User: The target is the negative regulator GrlR from Pseudomonas.

Target sequence: MKDGLYAVNFKSSSQDFGSGVLSVKNGSVNGGDHGYFYQGQIVKNESKLSGTIQIKQWNRSVPSVFGPIPQFDLPLAGQFEGDNFELQGSIAGQTIKIVGRYLAELV

Starting minibinder: NSAEIEAKIEEATERLEELKREIEELRRILAEEGLEGEEREEIERRLARREREALYVLFGLAAAEQAQ

Here is the predicted structure of the unmutated complex.
């Protein structure tokens, strides 16, 4: 997974959910969408990827189940190929894929 | 308390299932009913809103689960 800016999409087997943007630099990942931001570390071993991100609400205008600012850790594993990556984890008992498409070099 | 938290989790879970059904129907309409122009755009906007809401319900459930 090369350093850069990526478009990301959250998917399950039956649903496309939402999209966001993610920056990657030396395994450090930072990004977000309309309601939540993501931060963490994704390490590379050959073409395989693994790590953990934290997902945390920044926009209180979006729905929330509870009063405190919602946040959770999401362990991820997957691979990259060329300009794209695919990561997989479990969110609330569902298998969720995060599909990344390269946009640009970081500035 | 624990009972109030569990009730909210159950309510959110039911909302997520409702959203999944609505998304499935909106996708069926877009695939099968031959809509064009503004009618199609309206269904596409409704679909996008439901998809985003479903994602955020899902994120909230994950946060609640890990907080316990």
């Amino acid at each position: 997974m090369k350093d850069g800016l990526y478009a990301v999409n959250f998917k399950s087997s039956s649903q496309d959910f939402g999209s966001g943007v993610l920056s990657v630099k030396n395994g450090s990942v930072n990004g977000g969408d309309h309601g939540y931001f993501y931060q963490g570390q994704i390490v590379k071993n050959e073409s395989k990827l693994s790590g953990t991100i934290q997902i945390k609400q920044w926009n209180r205008s979006v729905p929330s189940v509870f009063g405190p600012i919602p946040q959770f850790d999401l362990p991820l594993a997957g691979q990259f190929e060329g300009d794209n990556f695919e990561l997989q984890g479990s969110i609330a008992g569902q298998t969720i894929k995060i599909v990344g498409r390269y946009l640009a070099e970081l500035v | 308390n624990s009972a109030e938290i569990e009730a909210k989790i159950e309510e959110a879970t039911e909302r997520l299932e409702e959203l999944k059904r609505e998304i499935e129907e909106l996708r069926r309409i877009l695939a099968e009913e031959g809509l064009e122009g503004e009618e199609r755009e309206e269904i596409e906007r409704r679909l996008a809103r439901r998809e985003r809401e479903a994602l955020y319900v899902l994120f909230g459930l994950a946060a609640a689960e890990q907080a316990q």

All structures and effects on binding discussed here are inferred by computation, and none is measured. What does F59->W do in the binder's second helix?

Expert: This design is predicted to bind worse. F59 sits among the target's F10, Y36, I55, F72 and I91. Tryptophan reaches the same residues, but its larger ring may fit this hydrophobic pocket less comfortably. The starting sequence remains the working design.

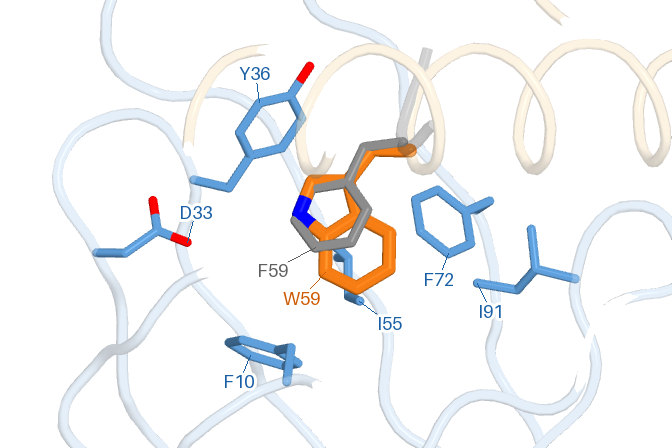
F59->W among target F10, Y36, I55, F72 and I91, with the old side chain gray, the new one orange and target residues blue. Only one of the repeated predictions is pictured each time, with dashes for its possible hydrogen bonds; a bond that most other predictions lack is treated as absent in the text.

User: What about Q66->S, near that helix's end?

Expert: Computed binding is about the same. Glutamine lies against target F72 and D73 and hydrogen-bonds to the D73 backbone, while the shorter serine only grazes Q71 and F72. Those glutamine contacts seem dispensable, but the mutation is not kept.

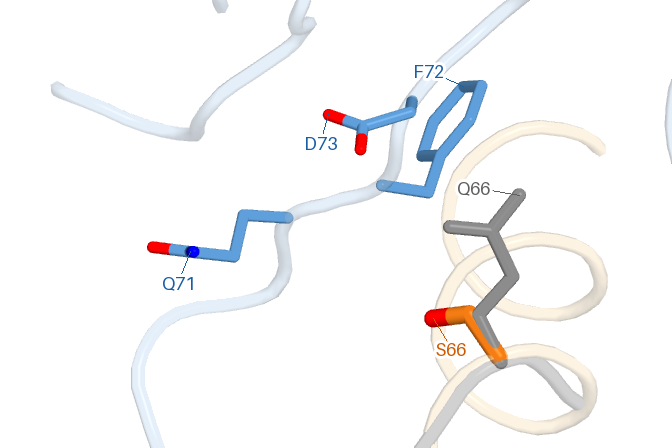
Q66->S beside target Q71, F72 and D73.

User: And A62->V, a turn earlier?

Expert: It ranks lower. Alanine touches target F72, and valine adds I91, but the neighboring binder A63 loses target P70 and Q71. A branched side chain may nudge the helix out of its close fit.

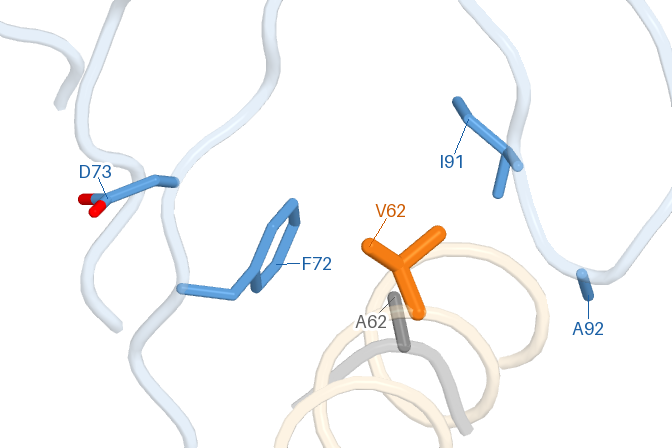
A62->V near target F72 and I91.

User: How do E51->I, A54->I and L58->I fare together on the second helix?

Expert: They underperform in silico. Positions 51 and 54 still touch target F17, while 58 keeps target I91 and trades I96 for F17. Several beta-branched residues may strain the helix, though no single mutation can be blamed.

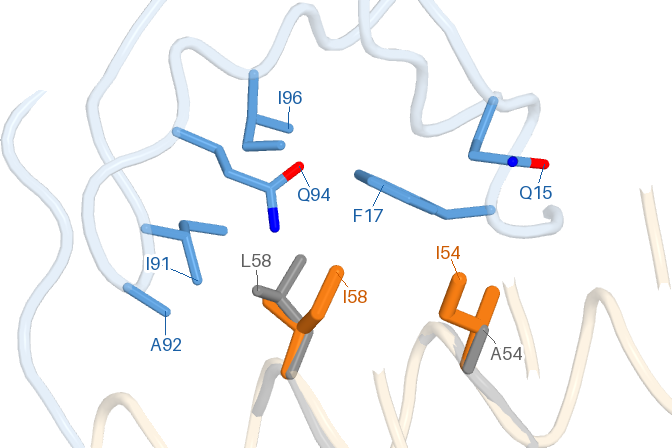
L58->I and A54->I with target F17, I91 and I96.

User: Suppose L58->I comes with F59->L and A62->D?

Expert: That design is far less likely to bind, by the model, and cannot be placed reliably on the target. The original residues cover a hydrophobic surface including target F72, I91 and I96. Losing the ring or bringing a charge there could each be costly.

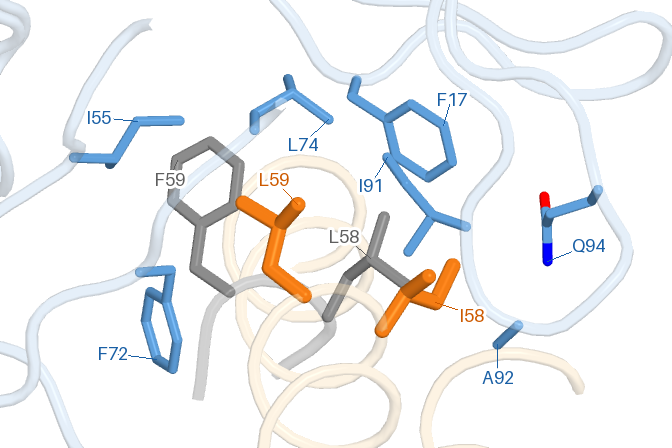
F59->L and L58->I with target F17, I55, F72 and I91.

User: What does I5->R do in the first helix?

Expert: The ranking hardly moves, so I5 stays. Both side chains only brush target F66, suggesting a peripheral position that can accept a charge.

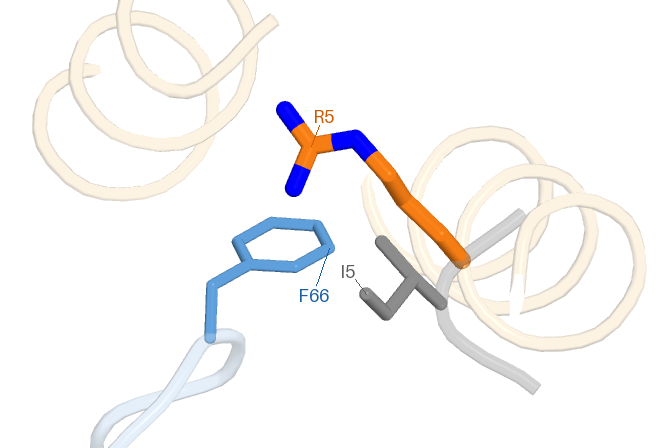
I5->R near target F66.

User: And F59->L alone?

Expert: Computed binding drops sharply, and no dependable bound arrangement emerges. Leucine is hydrophobic, but probably cannot replace a flat ring among target F10, Y36 and F72. This mutation could by itself account for the earlier result with L58->I and A62->D.

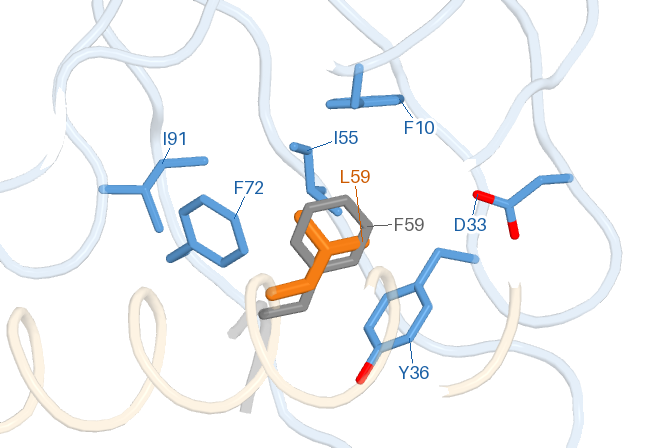
F59->L amid target F10, Y36, I55, F72 and I91.

User: What happens with K20->V, Y56->F and A62->H?

Expert: The design ranks lower. Binder position 20 swaps a hydrogen bond to target Q94 for contact with Q15. Without its hydroxyl, the ring at 56 stays against target Y36 and V62 but loses hydrogen bonds to D33 and the G35 backbone. Histidine gains one to the target's A92 backbone, apparently too little compensation, though the effects cannot be separated.

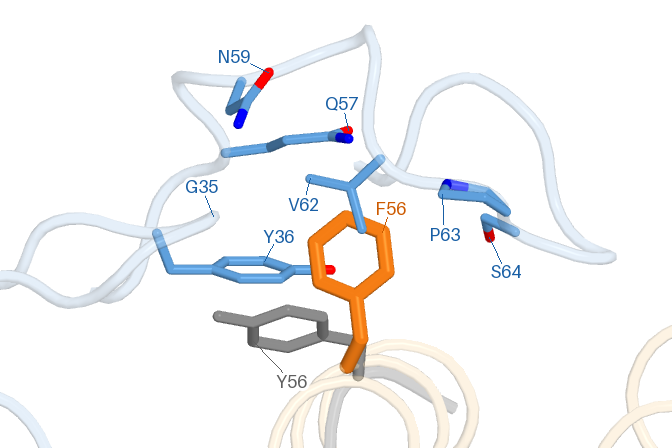
Y56->F beside target G35, Y36, Q57, V62 and S64.

User: How about K8->E, Y56->R and F59->Y?

Expert: This combination is predicted to bind much worse. Its placement is too uncertain to assign new contacts. The mutations reverse a charge beside target F66, replace the ring bonded to target D33 and add a hydroxyl at the hydrophobic pocket, any of which might contribute.

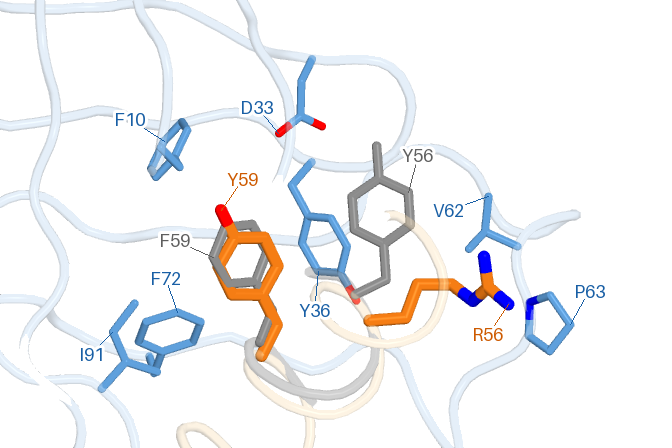
F59->Y and Y56->R with target F10, D33, Y36, V62 and F72.

User: And Y56->R with E53->S and L58->M?

Expert: It underperforms heavily in silico. Binder position 53 has no lasting target contact either way, and methionine keeps target I91 and I96 while adding F17. Arginine retains only target V62, forming no salt bridge with D33. Losing tyrosine's contacts is the likeliest cause, although it is not isolated.

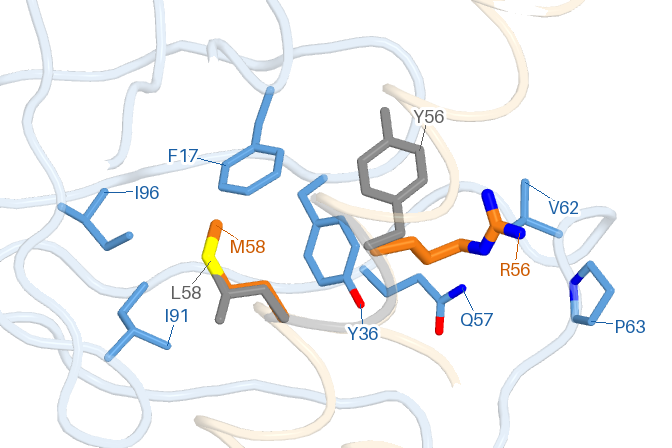
Y56->R and L58->M with target F17, Y36, V62, I91 and I96.

User: What does R52->K do in the second helix?

Expert: Predicted binding is essentially unchanged, and R52 stays. Arginine rests against target H34, whereas lysine keeps the charge but scarcely reaches it, so close contact there seems to matter little.

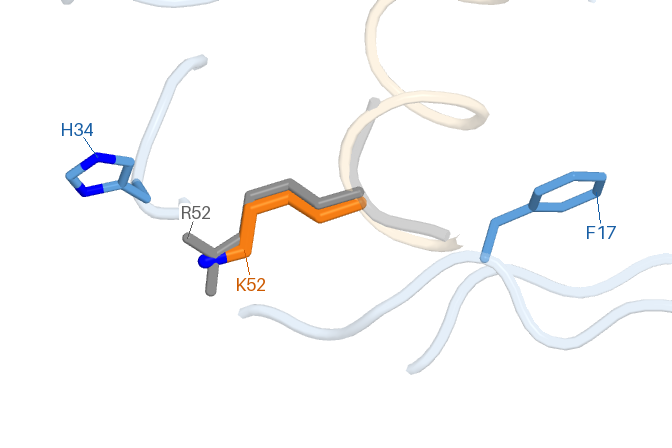
R52->K near target F17 and H34.

User: What about F59->I?

Expert: It ranks far lower. Isoleucine still meets target Y36 and I55 but loses F10, F72 and I91. The smaller, branched side chain appears to leave much of the pocket unfilled.

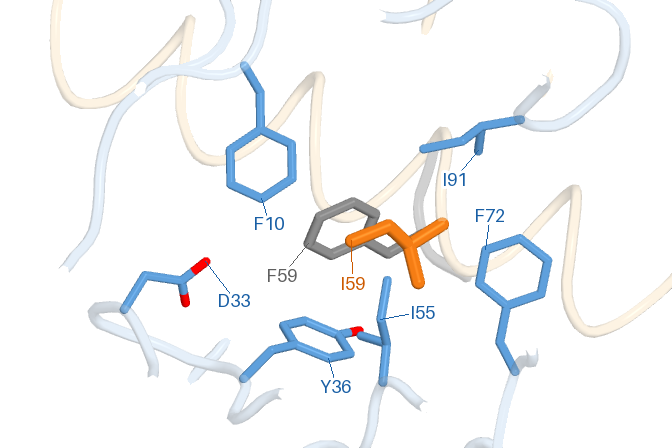
F59->I with target F10, Y36, I55, F72 and I91.

User: And F59->W together with L61->I and A64->L?

Expert: Computed binding goes down. Tryptophan keeps the pocket contacts, position 61 still skims target A92, and 64 still meets target F66. However, binder K8 and I9 lose F66, perhaps displaced by the leucine. Since F59->W also ranks lower alone, the other mutations' effects are unclear.

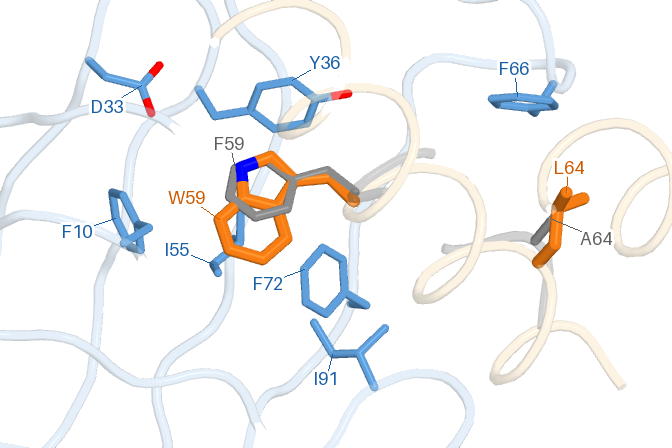
F59->W and A64->L with target F10, Y36, F66 and F72.

User: How does L16->Y fare in the first helix?

Expert: It is predicted to bind better and becomes the working design. Leucine only grazes target Q94, and tyrosine lightly touches Q94 and F17. Binder R27 gains a hydrogen bond to the target's S14 backbone, binder K20 loses its bond to Q94, and binder L58 shifts from target I91 and I96 to Q94. These mixed changes do not clearly explain the gain.

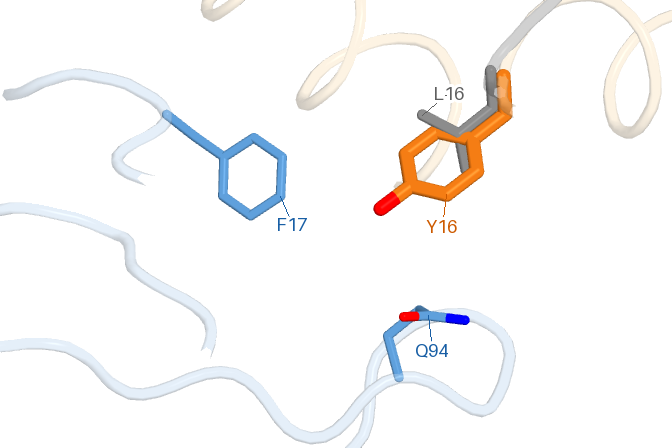
L16->Y near target F17 and Q94.

User: With Y16 in place, what does E51->Q do?

Expert: It ranks about level, so E51 stays. Both residues touch target D16 and F17. The neutral amide adds a hydrogen bond to the D16 backbone, while binder I23 loses target Q15, possibly offsetting it.

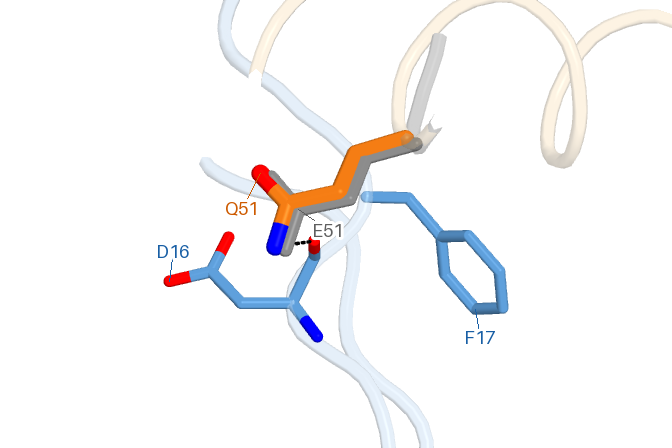
E51->Q beside target D16 and F17.

User: What about I5->V, R52->K and Y56->N?

Expert: By the model, this design is much less likely to bind. Valine has no stable target contact, and lysine still touches target H34. Asparagine keeps target Y36 and V62 but loses the hydrogen bonds to D33 and G35, probably for lack of reach. Earlier single mutations at 5 and 52 make little difference, which points toward Y56->N.

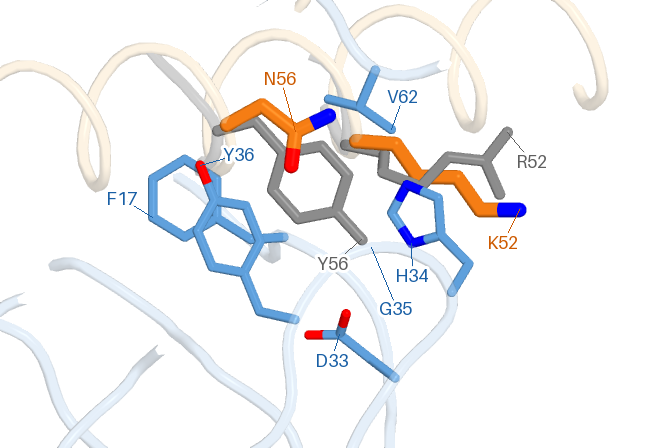
Y56->N and R52->K with target D33, H34, G35, Y36 and V62.

User: And T13->R, K20->M and R27->K, all in the first helix?

Expert: Together they outperform the working design in silico, and all are carried forward. Position 13 makes no consistent target contact before or after. Methionine settles against target Q15, which K20 only brushes. Position 27 moves its hydrogen bond from the target's S14 backbone to Q15, and binder E51 also bonds to Q15. Surrounding this glutamine may explain the gain, but no mutation earns the credit alone.

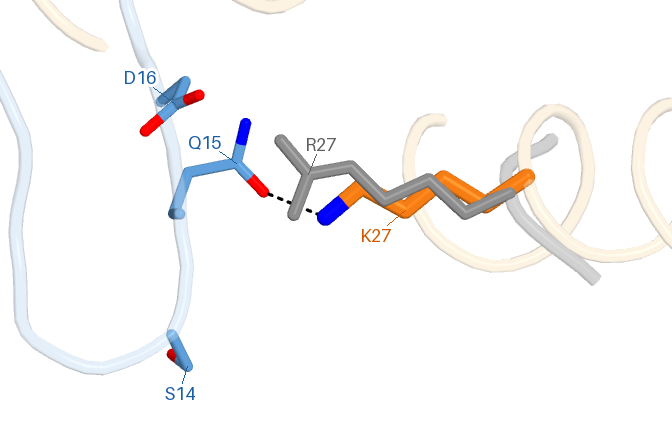
R27->K near target S14, Q15 and D16.

User: What do Y56->Q, L58->I and F59->I do to that design?

Expert: Computed binding falls steeply. Glutamine keeps only target V62, and I59 reaches just Y36 and F72 of the target pocket. Position 58 trades target F17 for I91 and A92, and binder K27 and E51 lose their bonds to target Q15. Removing both aromatic rings plausibly drives the decline.

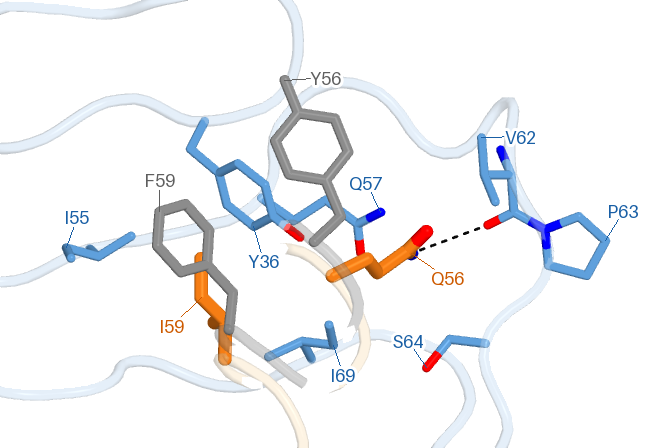
Y56->Q and F59->I with target Y36, I55 and V62.

User: Which design ranks highest overall, and what does this target want from a binder?

Expert: The best carries T13->R, L16->Y, K20->M and R27->K, and is predicted to bind far better than the start. Its interface is modelled with confidence, and binder Y16 now hydrogen-bonds to target Q94.

Final sequence: NSAEIEAKIEEARERYEELMREIEELKRILAEEGLEGEEREEIERRLARREREALYVLFGLAAAEQAQ

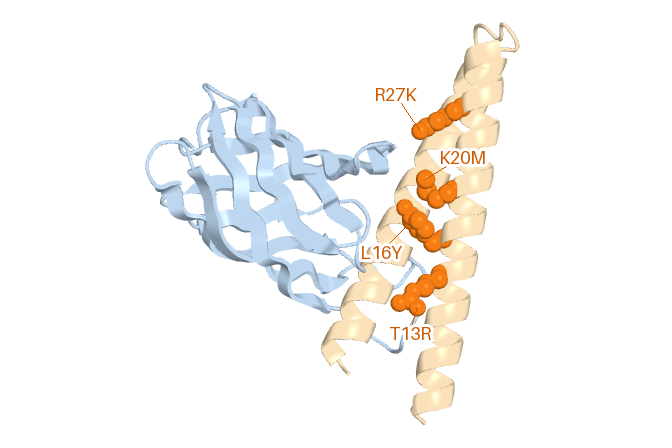
The whole final complex, with the target pale blue, the binder pale orange and side chains that differ from the start as orange spheres.

The predictions favor two aromatic anchors on the binder's second helix. Phenylalanine at 59 suits the pocket formed by target F10, Y36, I55, F72 and I91, where tryptophan ranks lower and leucine or isoleucine far lower. Tyrosine at 56 offers a ring to target Y36 and V62 and hydrogen bonds to D33 and G35. Every design replacing it ranks lower, though always with other mutations present.

Alanine is favored over valine at binder position 62, close against target F72, while 5, 51, 52 and 66 tolerate the single mutations tried. On the first helix, the predictions favor tyrosine at 16 near target Q94 and, as a set with R13, methionine at 20 and lysine at 27 around target Q15. Above all, they argue against trading either aromatic anchor for a side chain without a ring.